A minibinder against the endodeoxyribonuclease RusA

A tryptophan on a loop beside a stretch of β-strands was the most distinctive residue of this site on RusA, an endodeoxyribonuclease from Sphingomonadaceae. The binder set against it had 70 residues and three helices. All structures and all shifts in binding described here came from computation, and none from measurement.

Target sequence: MMEFSFTVPGVPVGKGRPRFVKATGRAYTPEKTASYESLIAYAASQAMRGAQPINAPIGIKVQAVFPIPASWTKKRKESAVWHTSKPDGDNILKALGDALNGIVWADDSQVARTSIAKVYGDVPGLHVFVEALGV

Starting binder: DEILTEANEEEARNMLSSLSAERIRASAQFFYDDDKASGASDEQLRRFFERYAERTGGKYSDEILAVLDQ

Folding the sequences together gives this model.
Amino acid sequence: MMEFSFTVPGVPVGKGRPRFVKATGRAYTPEKTASYESLIAYAASQAMRGAQPINAPIGIKVQAVFPIPASWTKKRKESAVWHTSKPDGDNILKALGDALNGIVWADDSQVARTSIAKVYGDVPGLHVFVEALGV
Amino acid sequence: DEILTEANEEEARNMLSSLSAERIRASAQFFYDDDKASGASDEQLRRFFERYAERTGGKYSDEILAVLDQ
Repeated sequence: MMEFSFTVPGVPVGKGRPRFVKATGRAYTPEKTASYESLIAYAASQAMRGAQPINAPIGIKVQAVFPIPASWTKKRKESAVWHTSKPDGDNILKALGDALNGIVWADDSQVARTSIAKVYGDVPGLHVFVEALGV
Repeated sequence: DEILTEANEEEARNMLSSLSAERIRASAQFFYDDDKASGASDEQLRRFFERYAERTGGKYSDEILAVLDQ
């Protein structure tokens, strides 16, 4: 059955606004986001182990861990749980959706359930849990 | 059916085990509440939370699995 998870090291990055190349009219993704999407794709490809993209409705859960600011007091560093700054969770989900097309699923429209929790932590990363939903 | 969780498993364990117990509890409660609101079955809840506990390398299994007692 298709249940798996993968982890992307590093500070999570959200999808930026698309830009258009004036001469061609082609949309493009800012360089920082494109690099992060490549890291996502690589980690997901390792988790798939050559399996074909899932042909089913999909649920995903995401835990995004952001670095604790060094400037904070000890008390604040210890007590803060939820990350409430940029990038927005929906932009992280957009980057994830684009990166996994053709790898985990054919099209991210197959994703029927999503949830994302943004927290602070000492070791930043993106932890993704994927589940094929039953009939 | 076996859960396949092997990609980055050692790395994920190291990263997630560095979170405080409070952060793990808060995340587990958030995912539980979200799943319950979406109508998740007891089996679906157990499957995810066992995977989540395993991903932390077992350090937080008691904290994570405690949400299933709600």

In the starting model, the binder's first helix lay along target T7, P9 and H127. The second ran from the target's tryptophan, W82, across the strands bearing A117, Q63 and K61, and the third covered target E3 and F129. Each candidate was made from, and compared with, the best design up to that point, called the reference.

The substitution L4M, in the binder's N-terminal loop, left computed binding about where it was. Leucine had only grazed target E3, whereas methionine rested against target F4 and M48. Binder E11 meanwhile lost its contact with target P9. The exchange brought no net gain, and the starting design remained the reference.

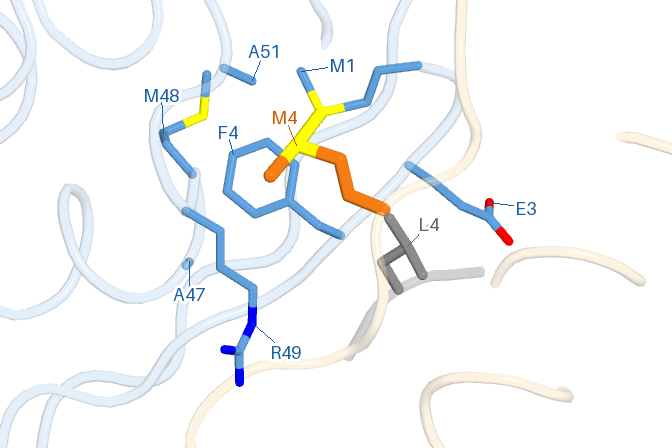
L4M near target E3, F4 and M48, with the old side chain in gray, the new one in orange and target residues in blue. Dashes in these pictures mark polar contacts in a single prediction; the text goes by what most predictions agree on, which may be fewer bonds.

F31E, in the second helix, was predicted to be severely damaging. The phenylalanine had covered target K61, Q63, S115 and A117, while glutamate hardly reached K61 and S115 and formed no salt bridge with the lysine. This patch probably needed a broad nonpolar face, which can lie against the hydrocarbon portions of even polar side chains.

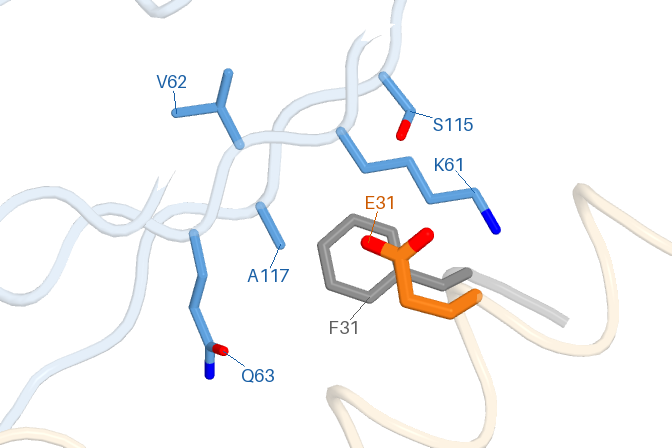
F31E beside target K61, Q63, S115 and A117.

With I3Y, A26Y and F48M together, computed binding went down sharply. In the reference, binder I3 had brushed target E3, A26 had sat against target W82, and F48, in the third helix, had lain on target K61 and F129. The candidate could not be placed reliably on the target. Crowding at the tryptophan and loss of the ring at position 48 were both plausible causes, but neither was isolated.

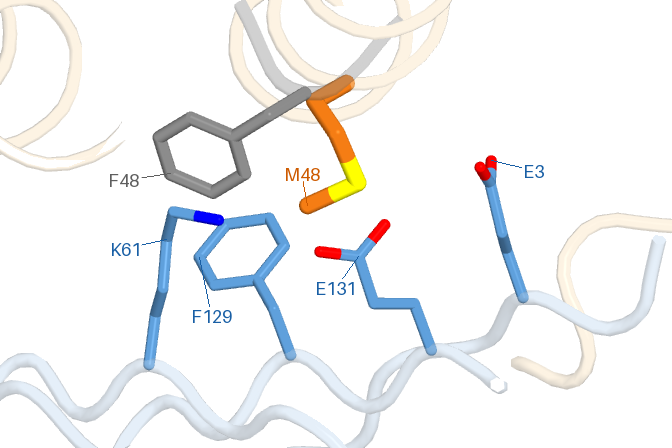
F48M among target E3, K61, F129 and E131.

The combination of N8D, L19N and D35E was expected to hurt greatly. Binder N8 had hydrogen-bonded to the backbone of target T7, L19 in the loop after the first helix had touched target V65, and D35 had formed a salt bridge with target K61. No dependable model of the new complex emerged. A polar asparagine would be a poor partner for valine, although any of the three changes could have contributed.

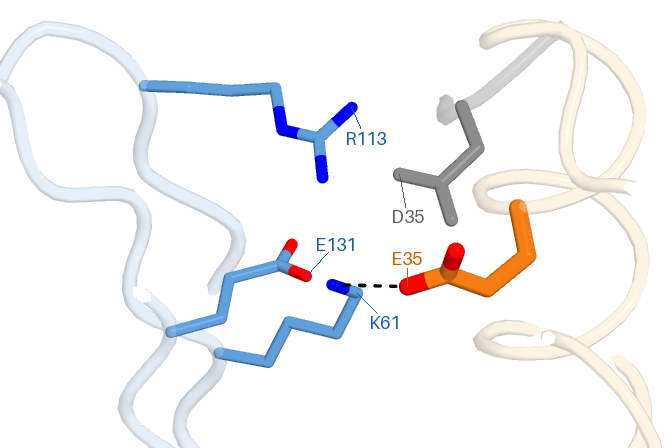
D35E with target K61, R113 and E131.

E11A, M15L and E22K were jointly predicted to be advantageous. In the first helix, position 11 traded target P9 for T7. Binder M15 had touched target T7, P9, V123 and H127, whereas leucine settled against V65 and the run from P124 to H127. In the second helix, E22 had made no lasting contact, but lysine reached target V81. Binder S18 also gained a hydrogen bond to the backbone of target V123. A closer fit along that target loop may explain the gain, though no single substitution could be credited. All three were carried forward in the new reference.

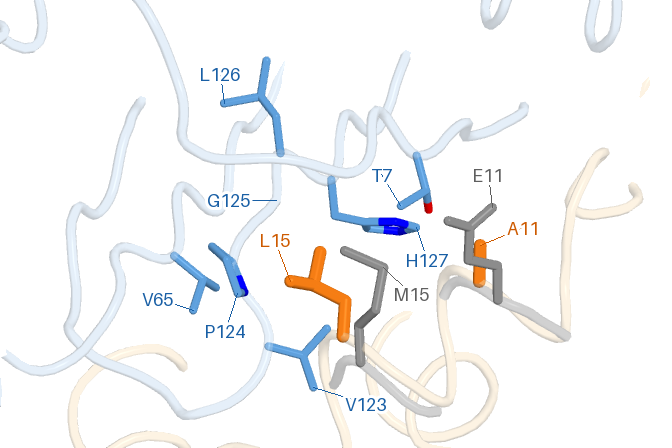
M15L and E11A near target T7, V65 and V123 through H127.

R47Q, in the third helix, was predicted to be tolerated. Arginine had touched target M1 and formed a salt bridge with target E3, and glutamine only skimmed both. That bridge seemed dispensable, perhaps because binder R51 also paired with E3. The reference kept its arginine.

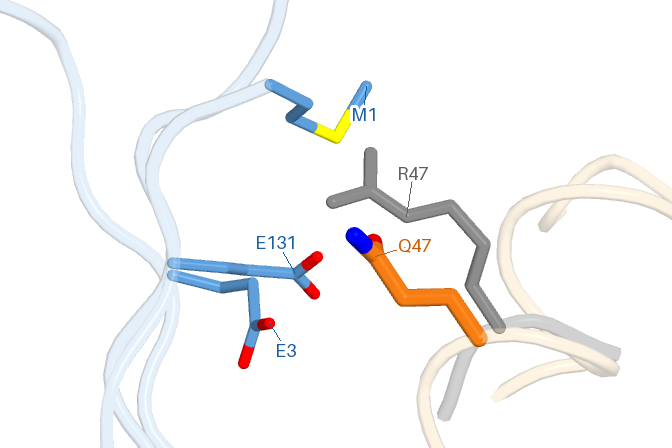
R47Q beside target M1, E3 and E131.

Computed binding held about level with A12G, L15P and R51W. Binder position 12 stayed marginal to the interface. Proline at 15 kept target V65, P124 and G125, gave up L126 and H127, and added T7. Tryptophan at 51 lost the salt bridge to target E3 but spread over E3, F4 and S5 while retaining F129. Glycine and proline usually destabilize helices, so gains and losses may have cancelled. None of these substitutions was kept.

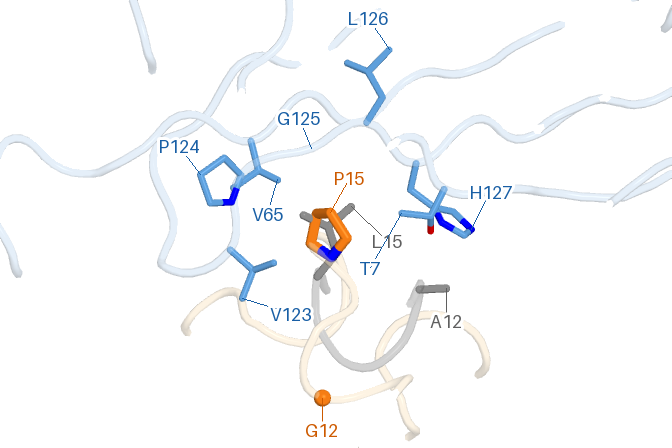
L15P and A12G near target T7, V65, V123, P124 and G125.

F30M, in the second helix, was expected neither to help nor to hurt. Methionine preserved the ring's contacts with target W82, I116 and A117, though not with S115, which binder D34 now engaged. Binder D35 lost a salt bridge to target R113. A long, flexible nonpolar side chain apparently could stand in for the ring here, but the reference was unchanged.

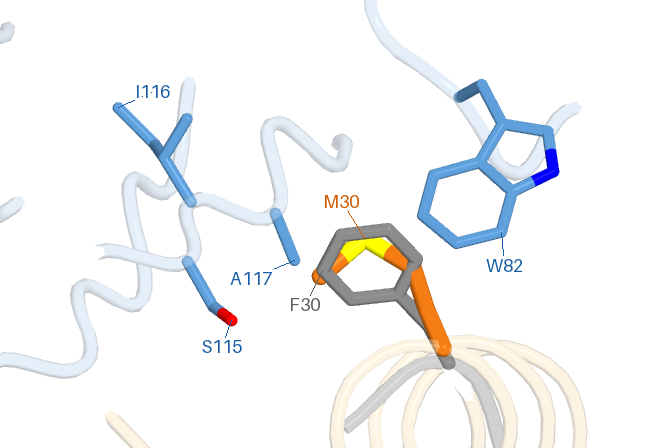
F30M against target W82, S115, I116 and A117.

N8R sent computed binding steeply down. The asparagine, in the first helix, had made only glancing contact with target T7 in this reference. Arginine reached target Q46 and brought its positive charge close to target R49, while binder E6 and A7 lost their contacts with target S5 and A47, respectively. Charge repulsion and a disturbed start to the helix were likely contributors.

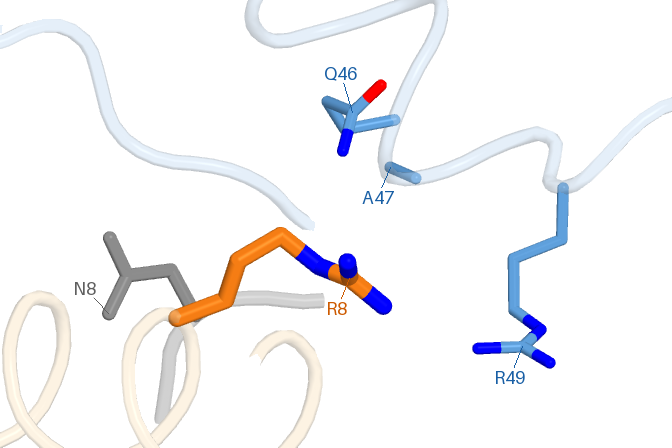
N8R near target Q46, A47 and R49.

A21P was expected to help. Neither alanine nor proline made steady contact with the target from this position early in the second helix. Elsewhere, binder R51 gained a hydrogen bond to the backbone of target F4, and binder E6 and A7 let go of target S5 and A47. These contacts did not clearly explain the result. Proline often suits the first turn of a helix and may have steadied the binder's own shape. This candidate became the reference, adding A21P to E11A, M15L and E22K.

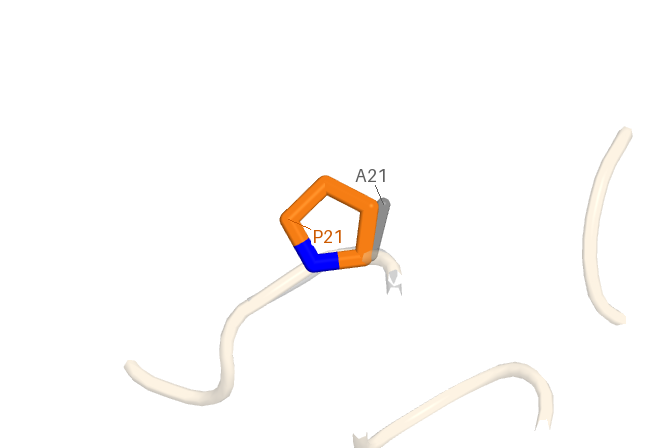
A21P on the binder, with no target residue close enough to be drawn.

Together, S18A, R23Y and Y52F were predicted to be highly damaging. Binder R23, in the second helix, had hydrogen-bonded to the backbone of target K77, A80 and Y120, and tyrosine kept only the bond to A80, despite wider packing. Binder A18 still touched target V123 but lost the bond to its backbone. Binder F52 stayed on target F129 but lacked the hydroxyl that had bonded to target Q63. Since every substitution removed hydrogen bonding, that loss was a reasonable explanation, though it could not be apportioned.

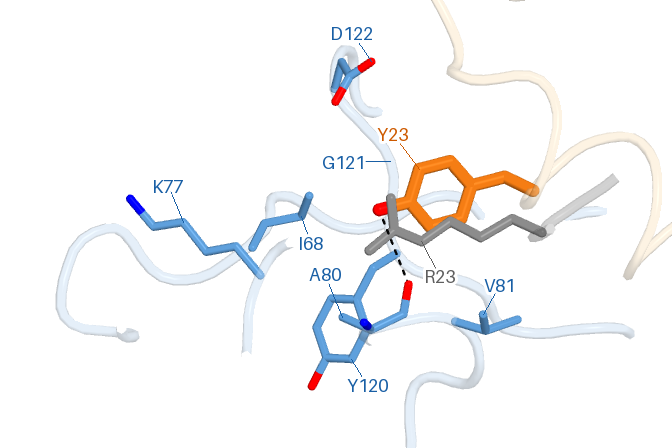
R23Y among target K77, A80, V81, Y120 and G121.

Computed binding fell a long way with L16Q, in the first helix. Leucine had rested on target Q63 and H127, and glutamine formed hydrogen bonds to both. Nearby, binder L15 lost target L126 and binder L19 lost target V119. The new bonds probably failed to repay the cost of taking an amide out of water and loosening the surrounding nonpolar contacts.

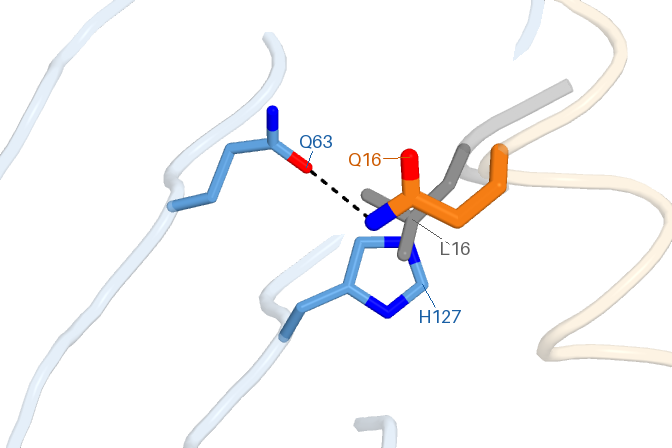
L16Q beside target Q63 and H127.

A candidate carrying L19R, A26L and D34E was expected to hurt binding badly. Binder L19 had lain against target V65 and V119, A26 had met target W82, and D34 had been at the fringe of target R113, T114 and S115. The new placement was too uncertain for its contacts to be read. As with the earlier L19N, a polar group facing valines was a plausible fault, but neither substitution was tested alone.

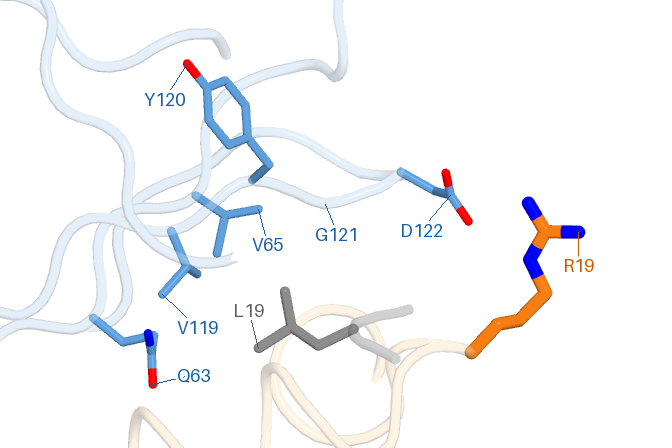
L19R laid onto the earlier design's pose, near target Q63, V65 and V119.

A26K made little difference to computed binding. Lysine kept the alanine's contact with target W82 and added V81, presumably by laying its hydrocarbon stem along them. Position 26 could therefore accept a longer side chain, so size alone was a weak explanation for the candidates containing A26Y or A26L. Alanine stayed in the reference.

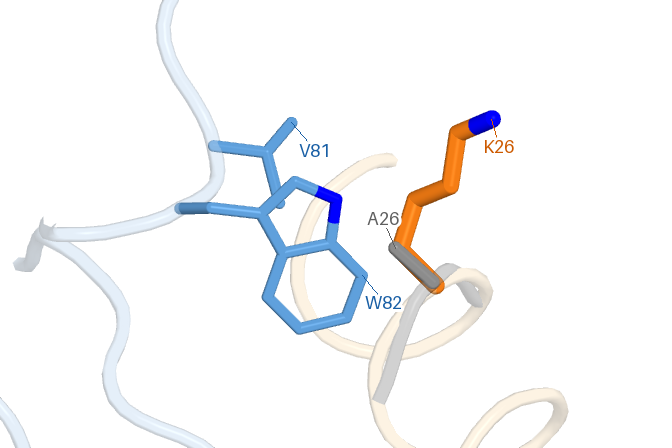
A26K against target V81 and W82.

When I3W, N8L and F30L were combined, computed binding dropped heavily. Binder positions 3 and 8 had contributed little contact, but W3 now lay on target Y28 and P30, and L8 on target P9, Y42 and A43. Binder L15 lost target V65, P124 and G125, while L30 kept target W82 and A117 without S115 and I116. The new nonpolar residues may have drawn the first helix away from its seat, though the smaller side chain at 30 could also have mattered.

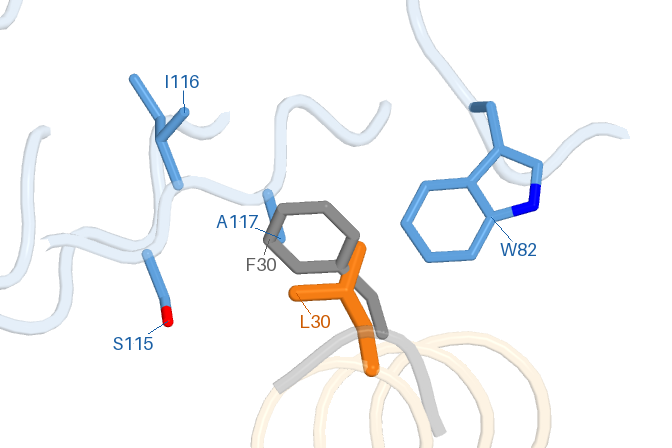
F30L with target W82, S115, I116 and A117.

F31R was predicted to be very damaging. The ring had rested on target K61 and A117, and with arginine no trustworthy pose was found. Repulsion from K61 was possible, but the oppositely charged glutamate had also fared poorly. Loss of the uncharged aromatic surface better accounted for both results.

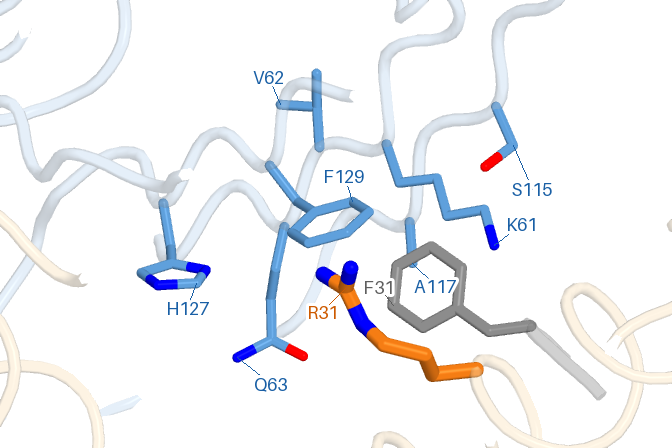
F31R among target K61, Q63, S115 and A117.

I3L, L4E and S38A were predicted to be tolerated as a group. Binder position 3 still had no steady partner, while position 4, previously free, hydrogen-bonded to target Q46. In the second helix, alanine at 38 gave up the serine's hydrogen bond to target R113. These peripheral bonds may have offset each other or simply mattered little, and the candidate was not adopted.

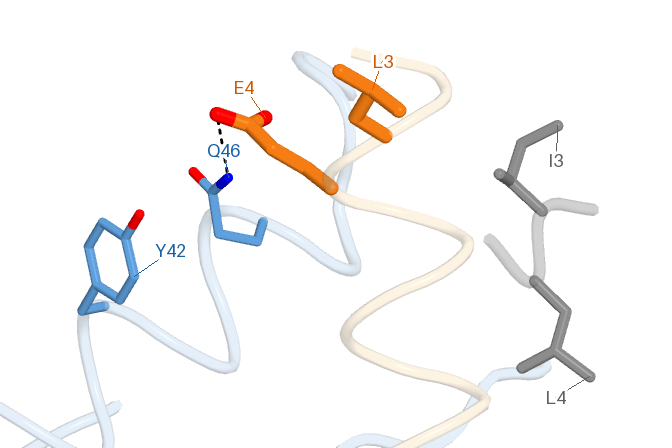
I3L and L4E near target Y42 and Q46, with the old binder laid onto the new pose.

N8H, R23M and F48Y brought a large fall in computed binding. Histidine at 8, like asparagine, scarcely met the target, and tyrosine at 48 kept the contacts with target K61 and F129. Methionine at 23 still lay against target V81 and Y120 but could not make arginine's hydrogen bonds to the backbone of K77, A80 and Y120. That was the most visible loss, although the accompanying substitutions left its share uncertain.

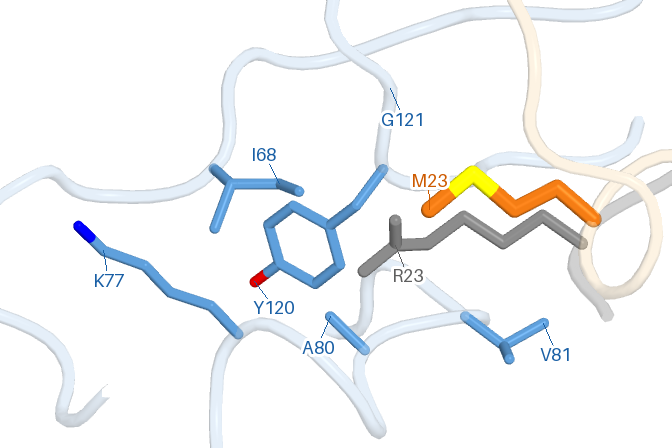
R23M among target K77, A80, V81 and Y120.

The set N8Y, R23Q and S27V was expected to hurt severely. Binder N8 had lightly touched target T7 and A47, R23 had bonded to the target backbone, and S27 had hydrogen-bonded to target Q63. The candidate had no reliable pose, so its contacts were unknown. Glutamine lacks arginine's reach and charge, and valine lacks serine's hydroxyl, which suggested that polar anchoring of the second helix had suffered.

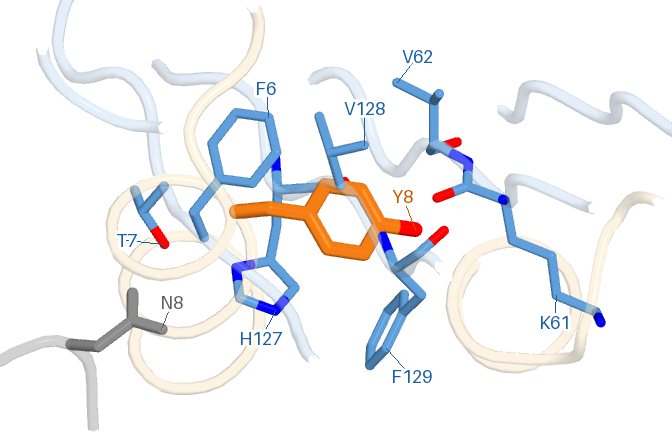
N8Y laid onto the earlier design's pose, with target F6, T7, H127 and F129.

The best design overall carried E11A, M15L, A21P and E22K. Its predicted binding was far better than that of the starting design, and its interface was modelled with confidence.

Final binder: DEILTEANEEAARNLLSSLSPKRIRASAQFFYDDDKASGASDEQLRRFFERYAERTGGKYSDEILAVLDQ

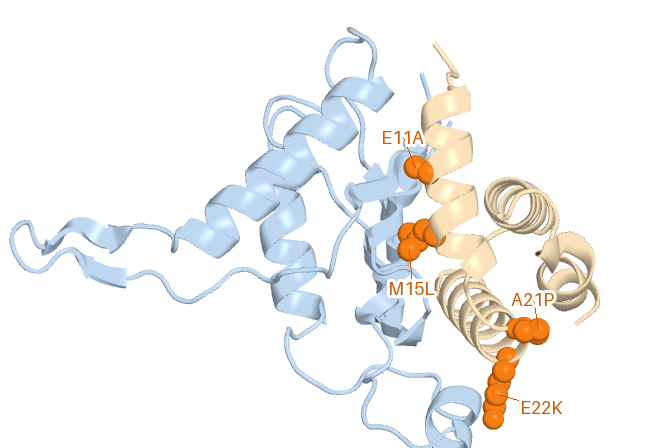
The whole final complex, with the target in pale blue, the binder in pale orange and the side chains that differ from the start as orange spheres.

The predictions favored a nonpolar binder face across the target's strands and adjoining loops. The clearest cases were binder F31 over target K61 and A117, and binder L16 against target Q63 and H127, where charged or polar replacements alone sharply lowered computed binding. Combined substitutions gave less direct support for leucine at 15 along target P124 to H127, leucine at 19 on target V65 and V119, and an aromatic ring at 48 on target K61 and F129. Beside target W82, position 30 accepted phenylalanine or methionine, and position 26 alanine or lysine. Proline was favored at 21, away from the target.

Around that face, the predictions favored keeping binder R23 bonded to the backbone of target K77, A80 and Y120, binder S18 to the backbone of target V123, and binder S27 and Y52 to target Q63, although none was changed alone. Binder positions 4, 38 and 47 appeared more forgiving. The changes to avoid, on these predictions, were a charge at 31, a polar side chain at 16, an arginine at 8 near target R49 and, less certainly, bulky nonpolar residues near the N-terminus that could pull the first helix out of place.